# Fitting a helical minibinder to MarA

A phenylalanine closes the target chain, the lone aromatic residue in a site otherwise made of aliphatic side chains, a short polar loop and a few charges. The target was the multiple antibiotic resistance protein MarA, a transcriptional activator from Enterobacteriaceae, and the binder was a helical miniprotein of 94 residues.

The MarA segment: MFKTEDIIDEISQWIDSNLHKPLKIEDVAARAGYSKWHLQRVFFQVKRISLGRYIRDRRLSRAAKDLVETNDTIMEIAFKYGF

The starting binder: QRREELRRRLDEVVEKALRKAAPEVDEDVLAIMRELGEEIRDIALENESFDEKDEDRAMRRARDMTRGLSPSNKEKVKAFLMLLAAAVREILAQ

Structure prediction before any mutation:
């Protein structure tokens, strides 16, 4: 039986690997066997930031790295992460 | 000195962002981006931070400076600002 913190860490890692794709909360929740509402509540309890804010912050951080590390244009990076 | 190194890194990231934007915009739009980027650099260097108030101010200035531009060019300036602000924050966090 998995601890709640381990489940949220796994979900966070999956989110981090999929930031360049549409992320439906239902699909993220289904990976843990959670409802959408339960995921958001538990995520906040463990991470102390909302799931939505976590995703946005991670996308901005990844986009900043792409700015430095890739040959992508400004608009290509913006489109990739949904800005 | 530590502040001199911060300035060097901020200058470098502003120029890199401008170089990435240049193929997508004309000289007038690039000049707007440069002015905004230099303002962000100056704020970040002076305060050694770039908070939500700073970002909100930069976004308002961007809206003022782009008022006469096409919707496409407005979006490019907005994307440039968002990416540059994020990169500046990464530098400041180190």

Every structure and every effect on binding described here came from computation rather than experiment.

In the starting model, the binder's first helix lay against target Leu67 and Val68 and reached the loop from Thr70 to Thr73. Its fourth helix covered a hydrophobic surface that included target Leu60, Ile74, Met75, Ile77 and the terminal Phe83. All swaps below were in the binder.

## The arginine edge and the loop backbone

The first mutant was Glu52→Asp + Met82→Leu. Binder Glu52, on the third helix, had only grazed target Arg53, while Met82, on the fourth, rested against target Phe83. The pair was predicted to improve binding and became the current lead. Asp52 formed a salt bridge with target Arg53, and Leu82 lightly brushed target Arg56 and Leu60. The shorter acid may have placed its charge better, although neither swap was tried alone.

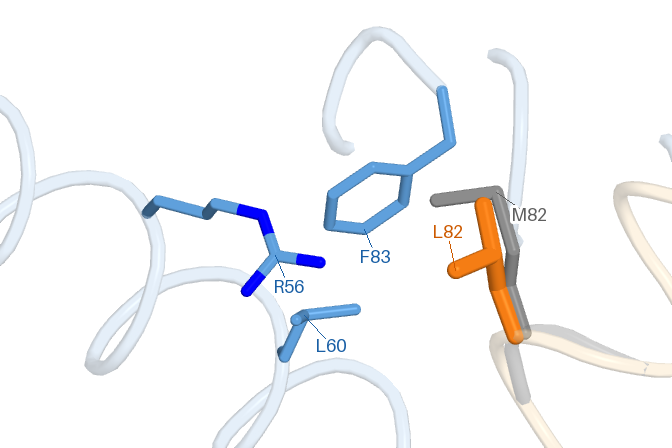
Met82→Leu, with the old side chain in gray, the new one in orange, and target Arg56, Leu60 and Phe83 in blue. Each close-up shows one of several predicted models, with close polar atoms joined by dashes; only those that persist from model to model count as bonds in the text.

Next came Arg2→Ser + Lys16→Arg + Lys76→Glu + Ala79→Gln. Binder Arg2 had no lasting contact, Lys16 touched target Val68 and hydrogen-bonded to its backbone, Lys76 lay on target Met75, and Ala79 skimmed target Ile74, Met75 and Ala78. Predicted affinity rose, and all four swaps were carried forward. Arg16 bonded to the backbone of target Leu67, Val68 and Thr70, while Gln79 settled against target Met75, Ala78 and Phe83. Glu76 stayed on target Met75, and Ser2 remained uninvolved. Arginine's broad spread of hydrogen-bond donors plausibly suited the carbonyls at the end of the target helix, and glutamine may have filled space that alanine left empty.

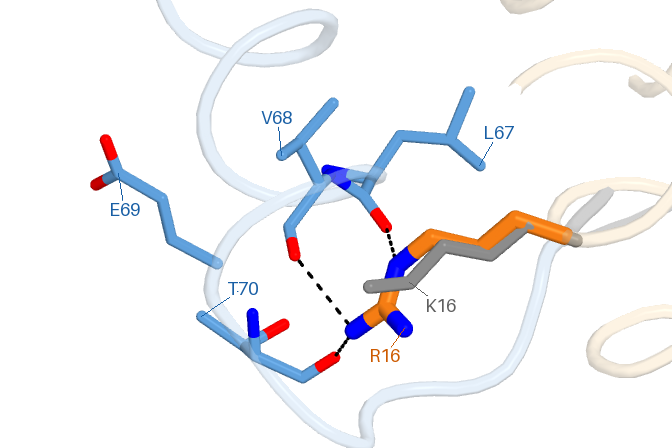
Lys16→Arg beside target Leu67, Val68, Glu69 and Thr70.

## The hydrophobic face and its borders

Val13→Tyr + Leu82→Gln + Ala86→Lys changed three nonpolar positions. Val13 had been just within reach of target Leu67 and Val68. In the current lead, Leu82 and Ala86 both met target Leu60, and Leu82 also reached target Phe83. This mutant was a far poorer predicted binder. It had no reliable modelled pose, so one can only suspect that tyrosine was too bulky or that polar groups suited the target leucine badly.

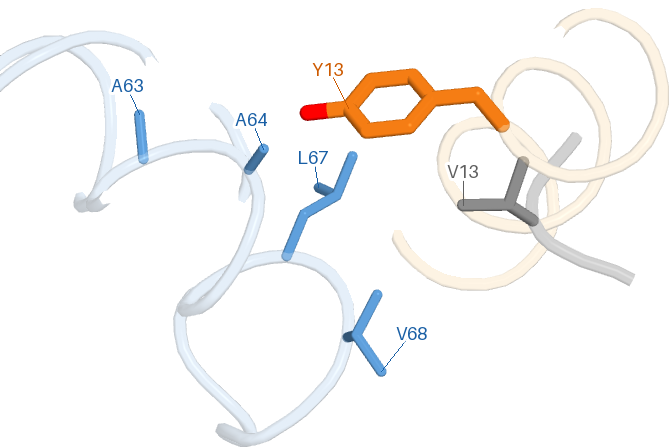
Val13→Tyr with target Ala63, Ala64, Leu67 and Val68.

In Arg16→Tyr + Glu24→Leu + Leu83→Val, the arginine that bonded to the target backbone was exchanged along with two other contact residues. Glu24, in a binder loop, had hydrogen-bonded to target Thr73 and the Met75 backbone, and Leu83 had nestled against target Ile74, Ile77 and Phe83. Predicted affinity fell steeply, and the binder could not be placed with confidence. Lost hydrogen bonds and valine's shorter reach were both plausible causes.

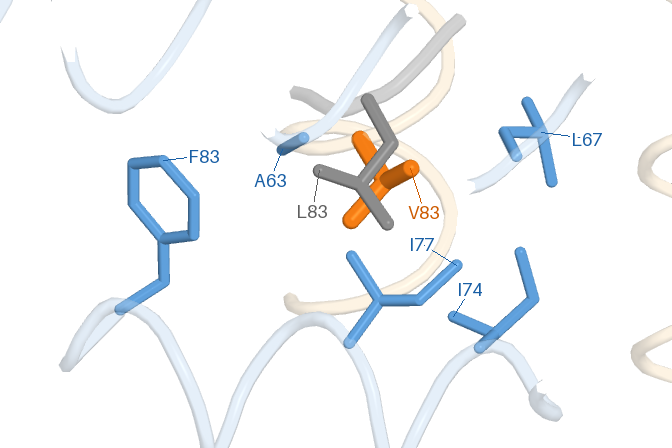
Leu83→Val among target Ala63, Leu67, Ile74, Ile77 and Phe83.

Asp52→Ser + Glu76→Leu + Ala87→Ser involved the partner of target Arg53, a neighbor of target Met75, and an alanine in faint contact with target Ala64 and Leu67. The combination was computed to be strongly unfavorable. Ser52 lost the salt bridge, whereas Leu76 and Ser87 kept their predecessors' contacts. Elsewhere, binder Glu24 lost its hydrogen bond to target Thr73 and binder Gln79 left target Met75, though new bonds to the target backbone appeared. The missing charge pair was a likely contributor.

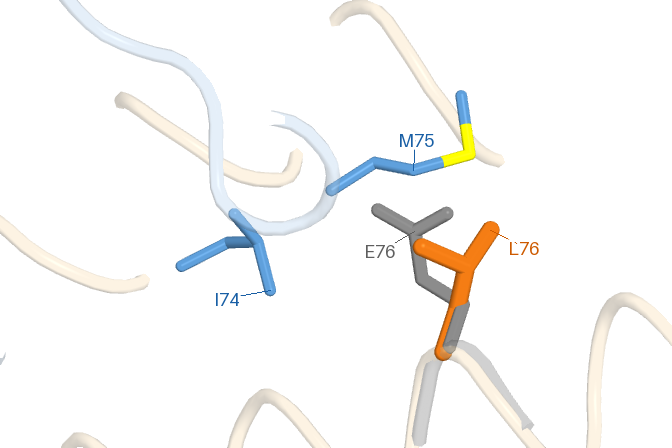
Glu76→Leu next to target Ile74 and Met75.

Lys20→Tyr + Glu24→Tyr + Ala87→Met followed. Lys20 had lain across target Leu67, Thr73 and Ile74 while bonding to the backbone of Thr70 and Asp72. Glu24 had held target Thr73 and Met75, and Ala87 sat near target Ala64. These swaps were predicted to impair binding severely. No trustworthy complex emerged, perhaps because the rings crowded the target loop or methionine overfilled the alanine's space.

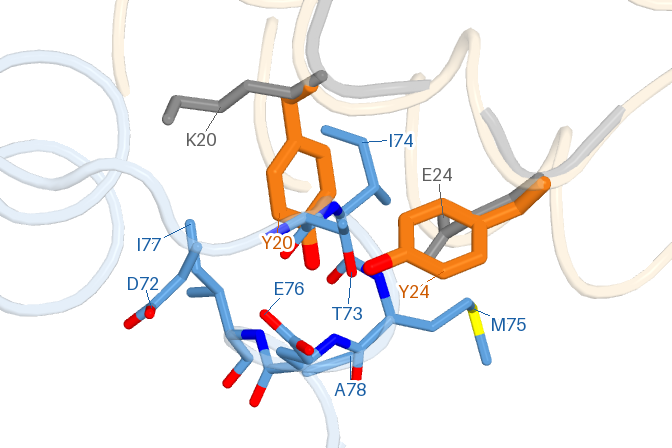
Lys20→Tyr + Glu24→Tyr, laid onto the earlier design's pose, with target residues Asp72 through Ala78.

Met65→Leu + Lys78→Ser altered residues on the binder's third and fourth helices, neither in steady contact with MarA. The result was a poorer predicted binder. The replacements made no steady contact either, although binder Gln79 slipped off target Met75. The contacts offered little explanation, and an indirect effect on the binder's helices was only a possibility.

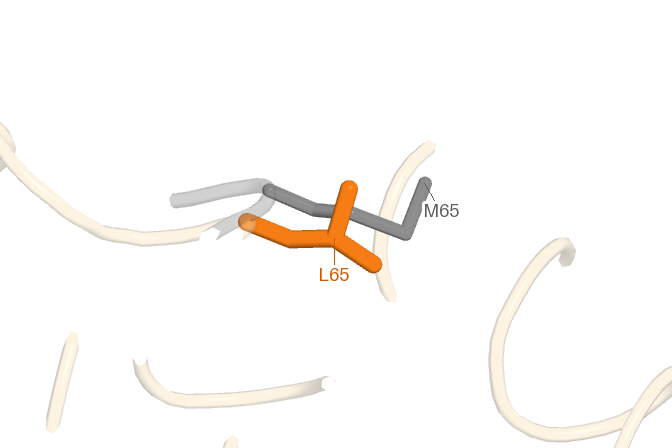
Met65→Leu, with no target residue near enough to be drawn.

Ala17→Arg + Phe80→Tyr + Glu90→Arg replaced an alanine resting on target Leu67, a ring against target Ile74, and an acid hydrogen-bonded to target Ser61. Predicted affinity dropped sharply, leaving no dependable pose to inspect. A long charged chain or an added hydroxyl may have been hard to accommodate against hydrophobic residues, and the charge reversal could have disturbed the serine contact.

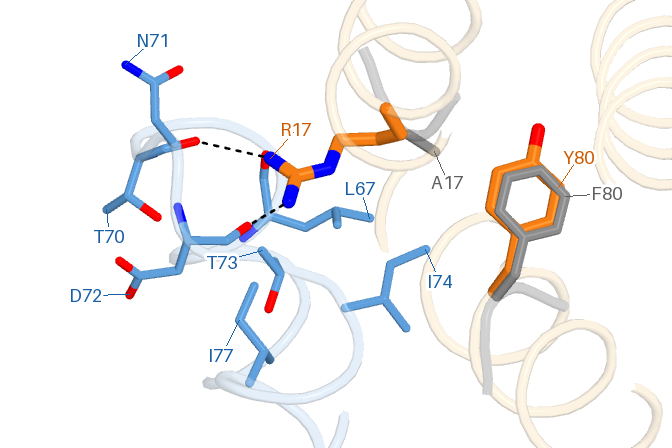
Ala17→Arg + Phe80→Tyr facing target Leu67, Ile74, Ile77 and the loop from Thr70 to Thr73.

Another mutant combined Val13→Phe + Asp52→Ser + Ala86→Leu + Ala87→Gly. Val13 and Ala87 had both grazed target Leu67, Asp52 paired with target Arg53, and Ala86 sat on target Leu60. The set was computed to be highly unfavorable, and its placement was uncertain. Serine could not supply the salt bridge, the larger residues may have held the helices apart, and glycine tends to loosen a helix.

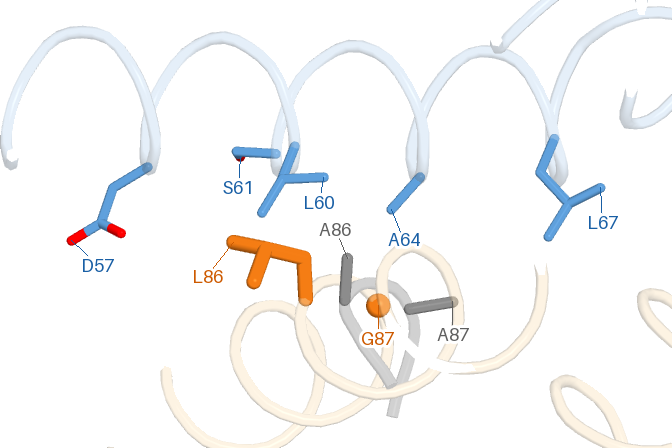
Ala86→Leu + Ala87→Gly opposite target Asp57, Leu60, Ser61, Ala64 and Leu67.

## Between target Leu67 and Ile74

Lys20→Gln + Ser72→Asp + Leu83→Ile revisited the lysine on the target loop and the leucine against target Ile74, Ile77 and Phe83. Binder Ser72 had no regular partner. This mutant was a better predicted binder and took over as the current lead. Ile83 fitted against target Leu67, Ile74, Ile77 and Ala78. Gln20 bonded to the backbone of target Asn71 and Asp72, and its own backbone bonded to that of target Ile74. Binder Ala21 also closed onto that isoleucine, while binder Leu82 loosened its contacts and the new aspartate stayed clear of MarA. Isoleucine's different branching may have matched the hydrophobic patch better, but the swaps came as a group.

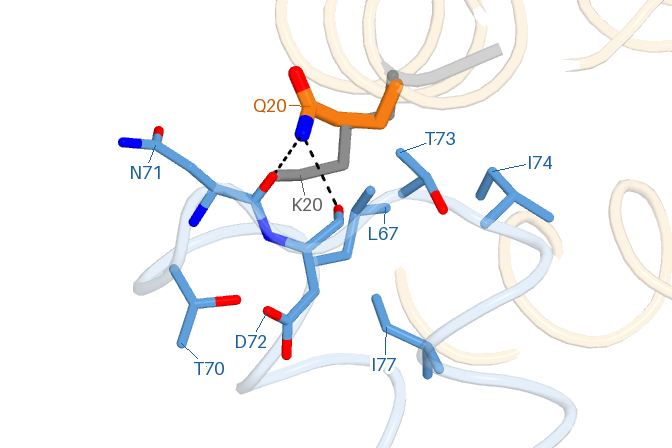
Lys20→Gln with target Leu67, Thr70 through Ile74, and Ile77.

On that background came Val13→Thr + Ala21→Ser + Glu90→Val. Val13 had brushed target Leu67 and Val68, Ala21 pressed on target Ile74, and Glu90 bonded to target Ser61. Predicted affinity fell a long way. Val90 could not form the hydrogen bond and scarcely reached target Ala64, while binder Ser21 and Phe80 both lost close packing with target Ile74. Either loss could have mattered.

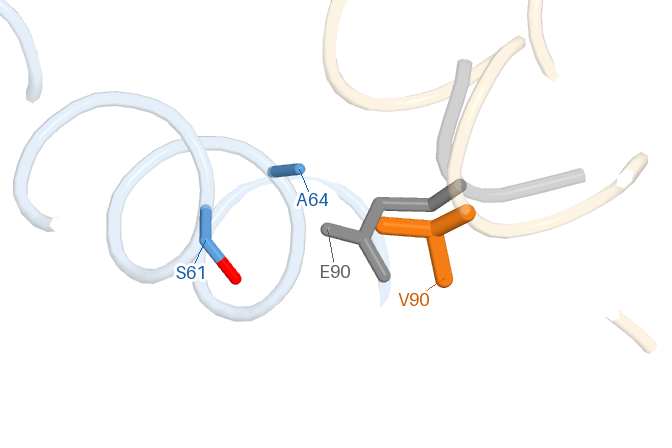
Glu90→Val near target Ser61 and Ala64.

Gln20→Asn + Glu24→Phe + Glu55→Tyr + Gln79→Met changed four polar residues. Gln20 and Glu24 had held the target loop, and Glu55 formed a salt bridge with target Arg56. Gln79 had covered target Met75 and Ala78 while bonding to the Phe83 backbone. The mutant was predicted to impair binding greatly and gave no convincing pose. Each swap shortened or removed a side chain that had made a polar contact, which may explain the result.

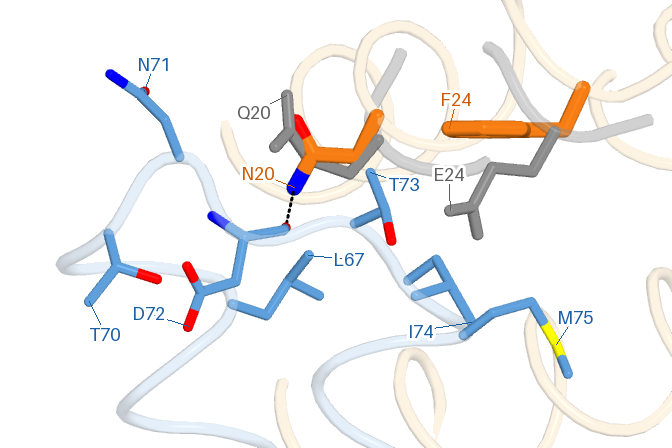
Gln20→Asn + Glu24→Phe alongside target Leu67 and Thr70 through Met75.

With Ala17→Glu + Glu24→Ser + Glu76→Leu + Ile83→Val, the affected contacts were Ala17 on target Leu67, Glu24 on target Thr73 and Met75, Glu76 on that same methionine, and Ile83 in the hydrophobic patch. A much poorer predicted binder resulted, with no well-defined position on MarA. A charge beside the target leucine may have been costly, and serine and valine may have been too short to preserve the old contacts.

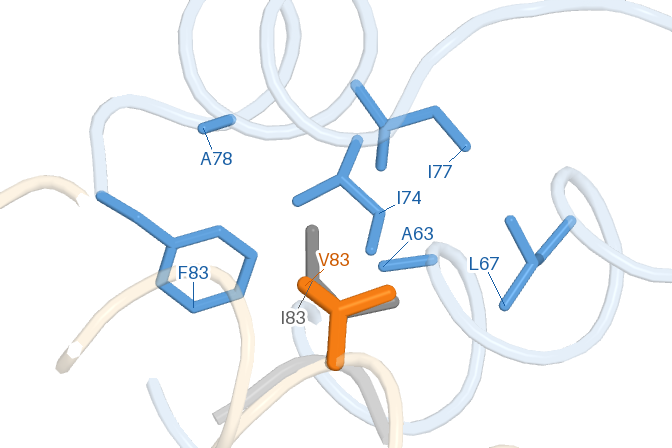
Ile83→Val among target Ala63, Leu67, Ile74, Ile77, Ala78 and Phe83.

## Along the target loop and out to the flanks

Arg16→Lys + Gln20→Met + Leu82→Pro exchanged the residues bonded to the backbone of target Leu67, Thr70, Asn71 and Asp72, plus a leucine that by then only skimmed target Arg56 and Leu60. Predicted affinity was essentially unchanged, so the current lead stayed. Lys16 bonded to the backbone of target Leu67, Val68 and Thr70. Met20 lay along the loop and kept the main-chain bond to target Ile74. Pro82 met target Leu60, and binder Glu55 lost its salt bridge. Keeping a long donor at position 16 and a flexible chain at 20 was apparently enough, unless gains and losses cancelled.

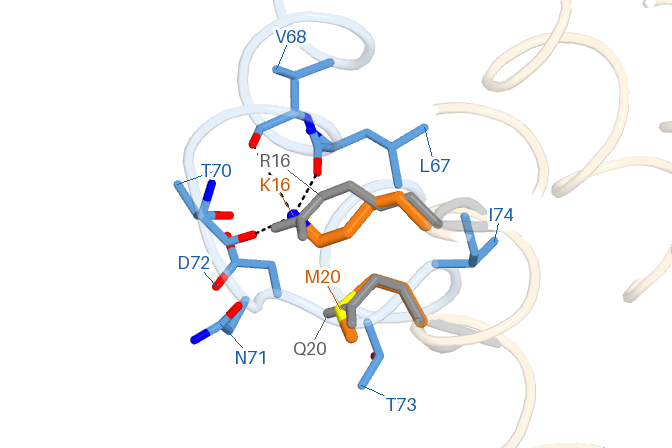
Gln20→Met + Arg16→Lys with target Leu67, Val68 and Thr70 through Ile74.

Then came Ala21→Gln + Glu55→Gln + Ala87→Gly + Glu90→Pro, at positions that had contacted target Ile74, Arg56, Ala64 and Ser61, respectively. It was computed to be very unfavorable. Gln21 made new bonds to the backbone of target Asp72 and Ile74, but the pose shifted and binder Arg16 lost its hold on the target backbone. Gln55 and Pro90 had no steady partners, and Gly87 hardly met target Ala64. The larger residue at 21 may have displaced the binder, while glycine and proline may have weakened its fourth helix.

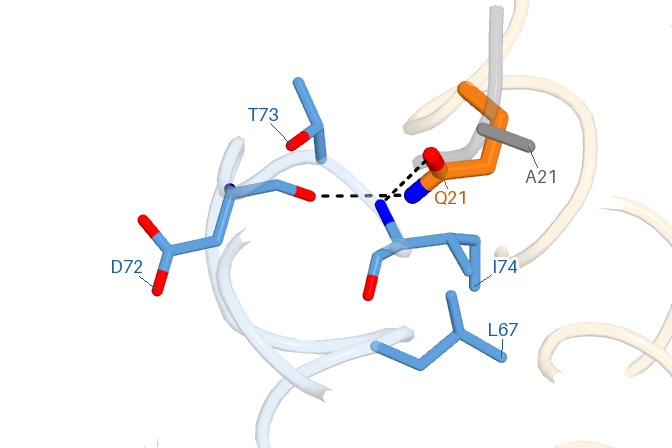
Ala21→Gln, with the old binder laid onto the new pose, beside target Leu67, Asp72, Thr73 and Ile74.

Arg16→Asn + Gln20→Glu + Glu76→Lys + Leu82→Tyr again changed the binder's donors to the loop backbone, together with a neighbor of target Met75 and the leucine near target Leu60. Predicted affinity plunged, and the bound arrangement could not be modelled reliably. Asparagine was perhaps too short, and a charged glutamate has no side-chain hydrogen to offer backbone carbonyls.

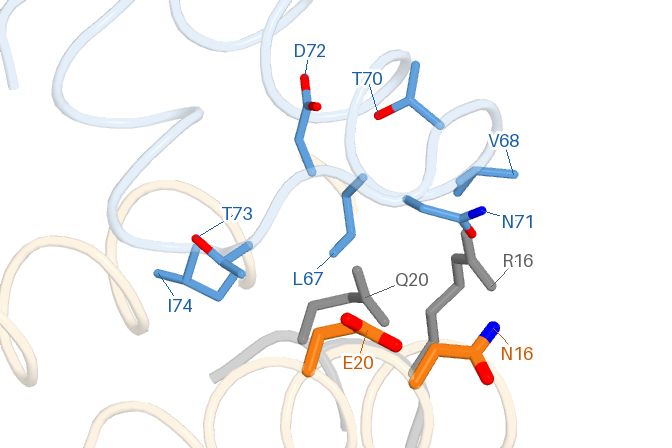
Gln20→Glu + Arg16→Asn, laid onto the earlier design's pose, with target Leu67, Val68 and Thr70 through Ile74.

In Arg16→Val + Leu82→Ser, the arginine had lain over target Leu67 and Val68 and bonded to the backbone of Leu67 and Thr70. The leucine had only glancing contacts with target Arg56 and Leu60. The pair was predicted to impair binding. Val16 still touched target Leu67 but made no hydrogen bonds to MarA, and Ser82 stayed marginal. Binder Gln20 lost its bond to target Asn71, and binder Ala21 eased off target Ile74. Removing the donor at 16 seemed the likelier cause.

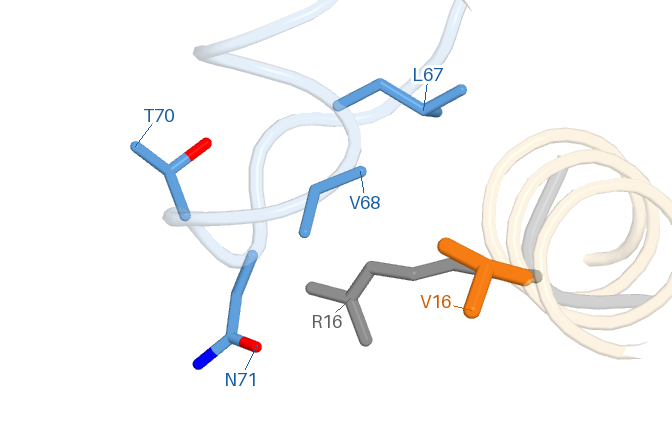
Arg16→Val beside target Leu67, Val68, Thr70 and Asn71.

Gln20→Lys + Pro23→Ser + Val29→Ile + Glu76→Lys restored the starting lysines at the target loop and at target Met75, and changed two binder residues without stable contacts. Predicted binding held about level, and the swaps were not kept. Lys20 bonded to the backbone of target Thr70 and Asp72 and retained the main-chain bond to Ile74. Lys76 lay on target Met75, Ser23 grazed target Thr73, and Ile29 stayed out of contact. This hinted that the earlier gain owed more to binder Ile83 than to Gln20.

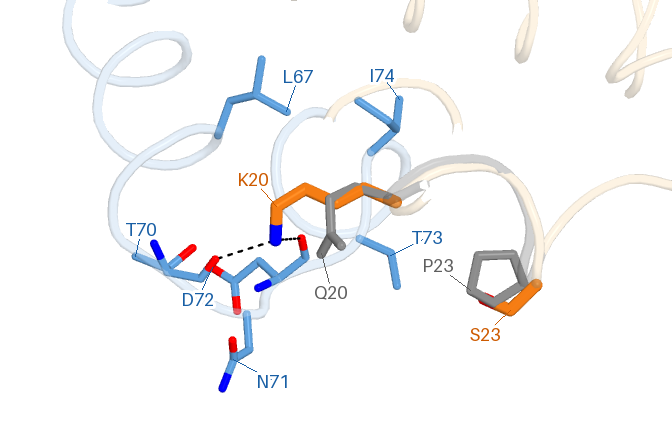
Gln20→Lys + Pro23→Ser with target Leu67 and Thr70 through Ile74.

## The whole interface

The best design overall carried Arg2→Ser + Lys16→Arg + Lys20→Gln + Glu52→Asp + Ser72→Asp + Lys76→Glu + Ala79→Gln + Met82→Leu + Leu83→Ile. It was a far better predicted binder than the start, with a confidently modelled interface.

Its sequence: QSREELRRRLDEVVERALRQAAPEVDEDVLAIMRELGEEIRDIALENESFDDKDEDRAMRRARDMTRGLSPDNKEEVKQFLLILAAAVREILAQ

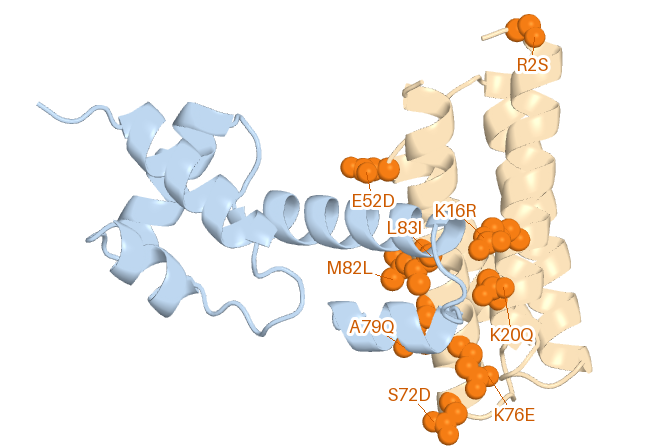
The final complex, with the target in pale blue, the binder in pale orange, and side chains that differ from the start as orange spheres.

The predictions favored a close hydrophobic fit around target Leu67 and Ile74, supplied by binder Ile83 and Phe80, with small alanines at 17, 21, 86 and 87. Along the target loop, they favored arginine or lysine at binder position 16, a long flexible chain at 20 (glutamine, lysine or methionine), and Glu24 against target Thr73. At the edges, the preferred design paired binder Asp52 with target Arg53, binder Glu90 with target Ser61, and binder Gln79 with target Met75, Ala78 and Phe83. Binder positions 76 and 82 allowed some variety, and the salt bridge from Glu55 appeared dispensable in one mutant.

The predictions disfavored mutants that replaced those alanines, shortened position 83 to valine, put short, aromatic or acidic residues along the target loop at 16 or 20, or removed the acids at 24, 52 or 90. Because every mutant carried several swaps, these preferences were inferred from combinations and remain tentative for any single position.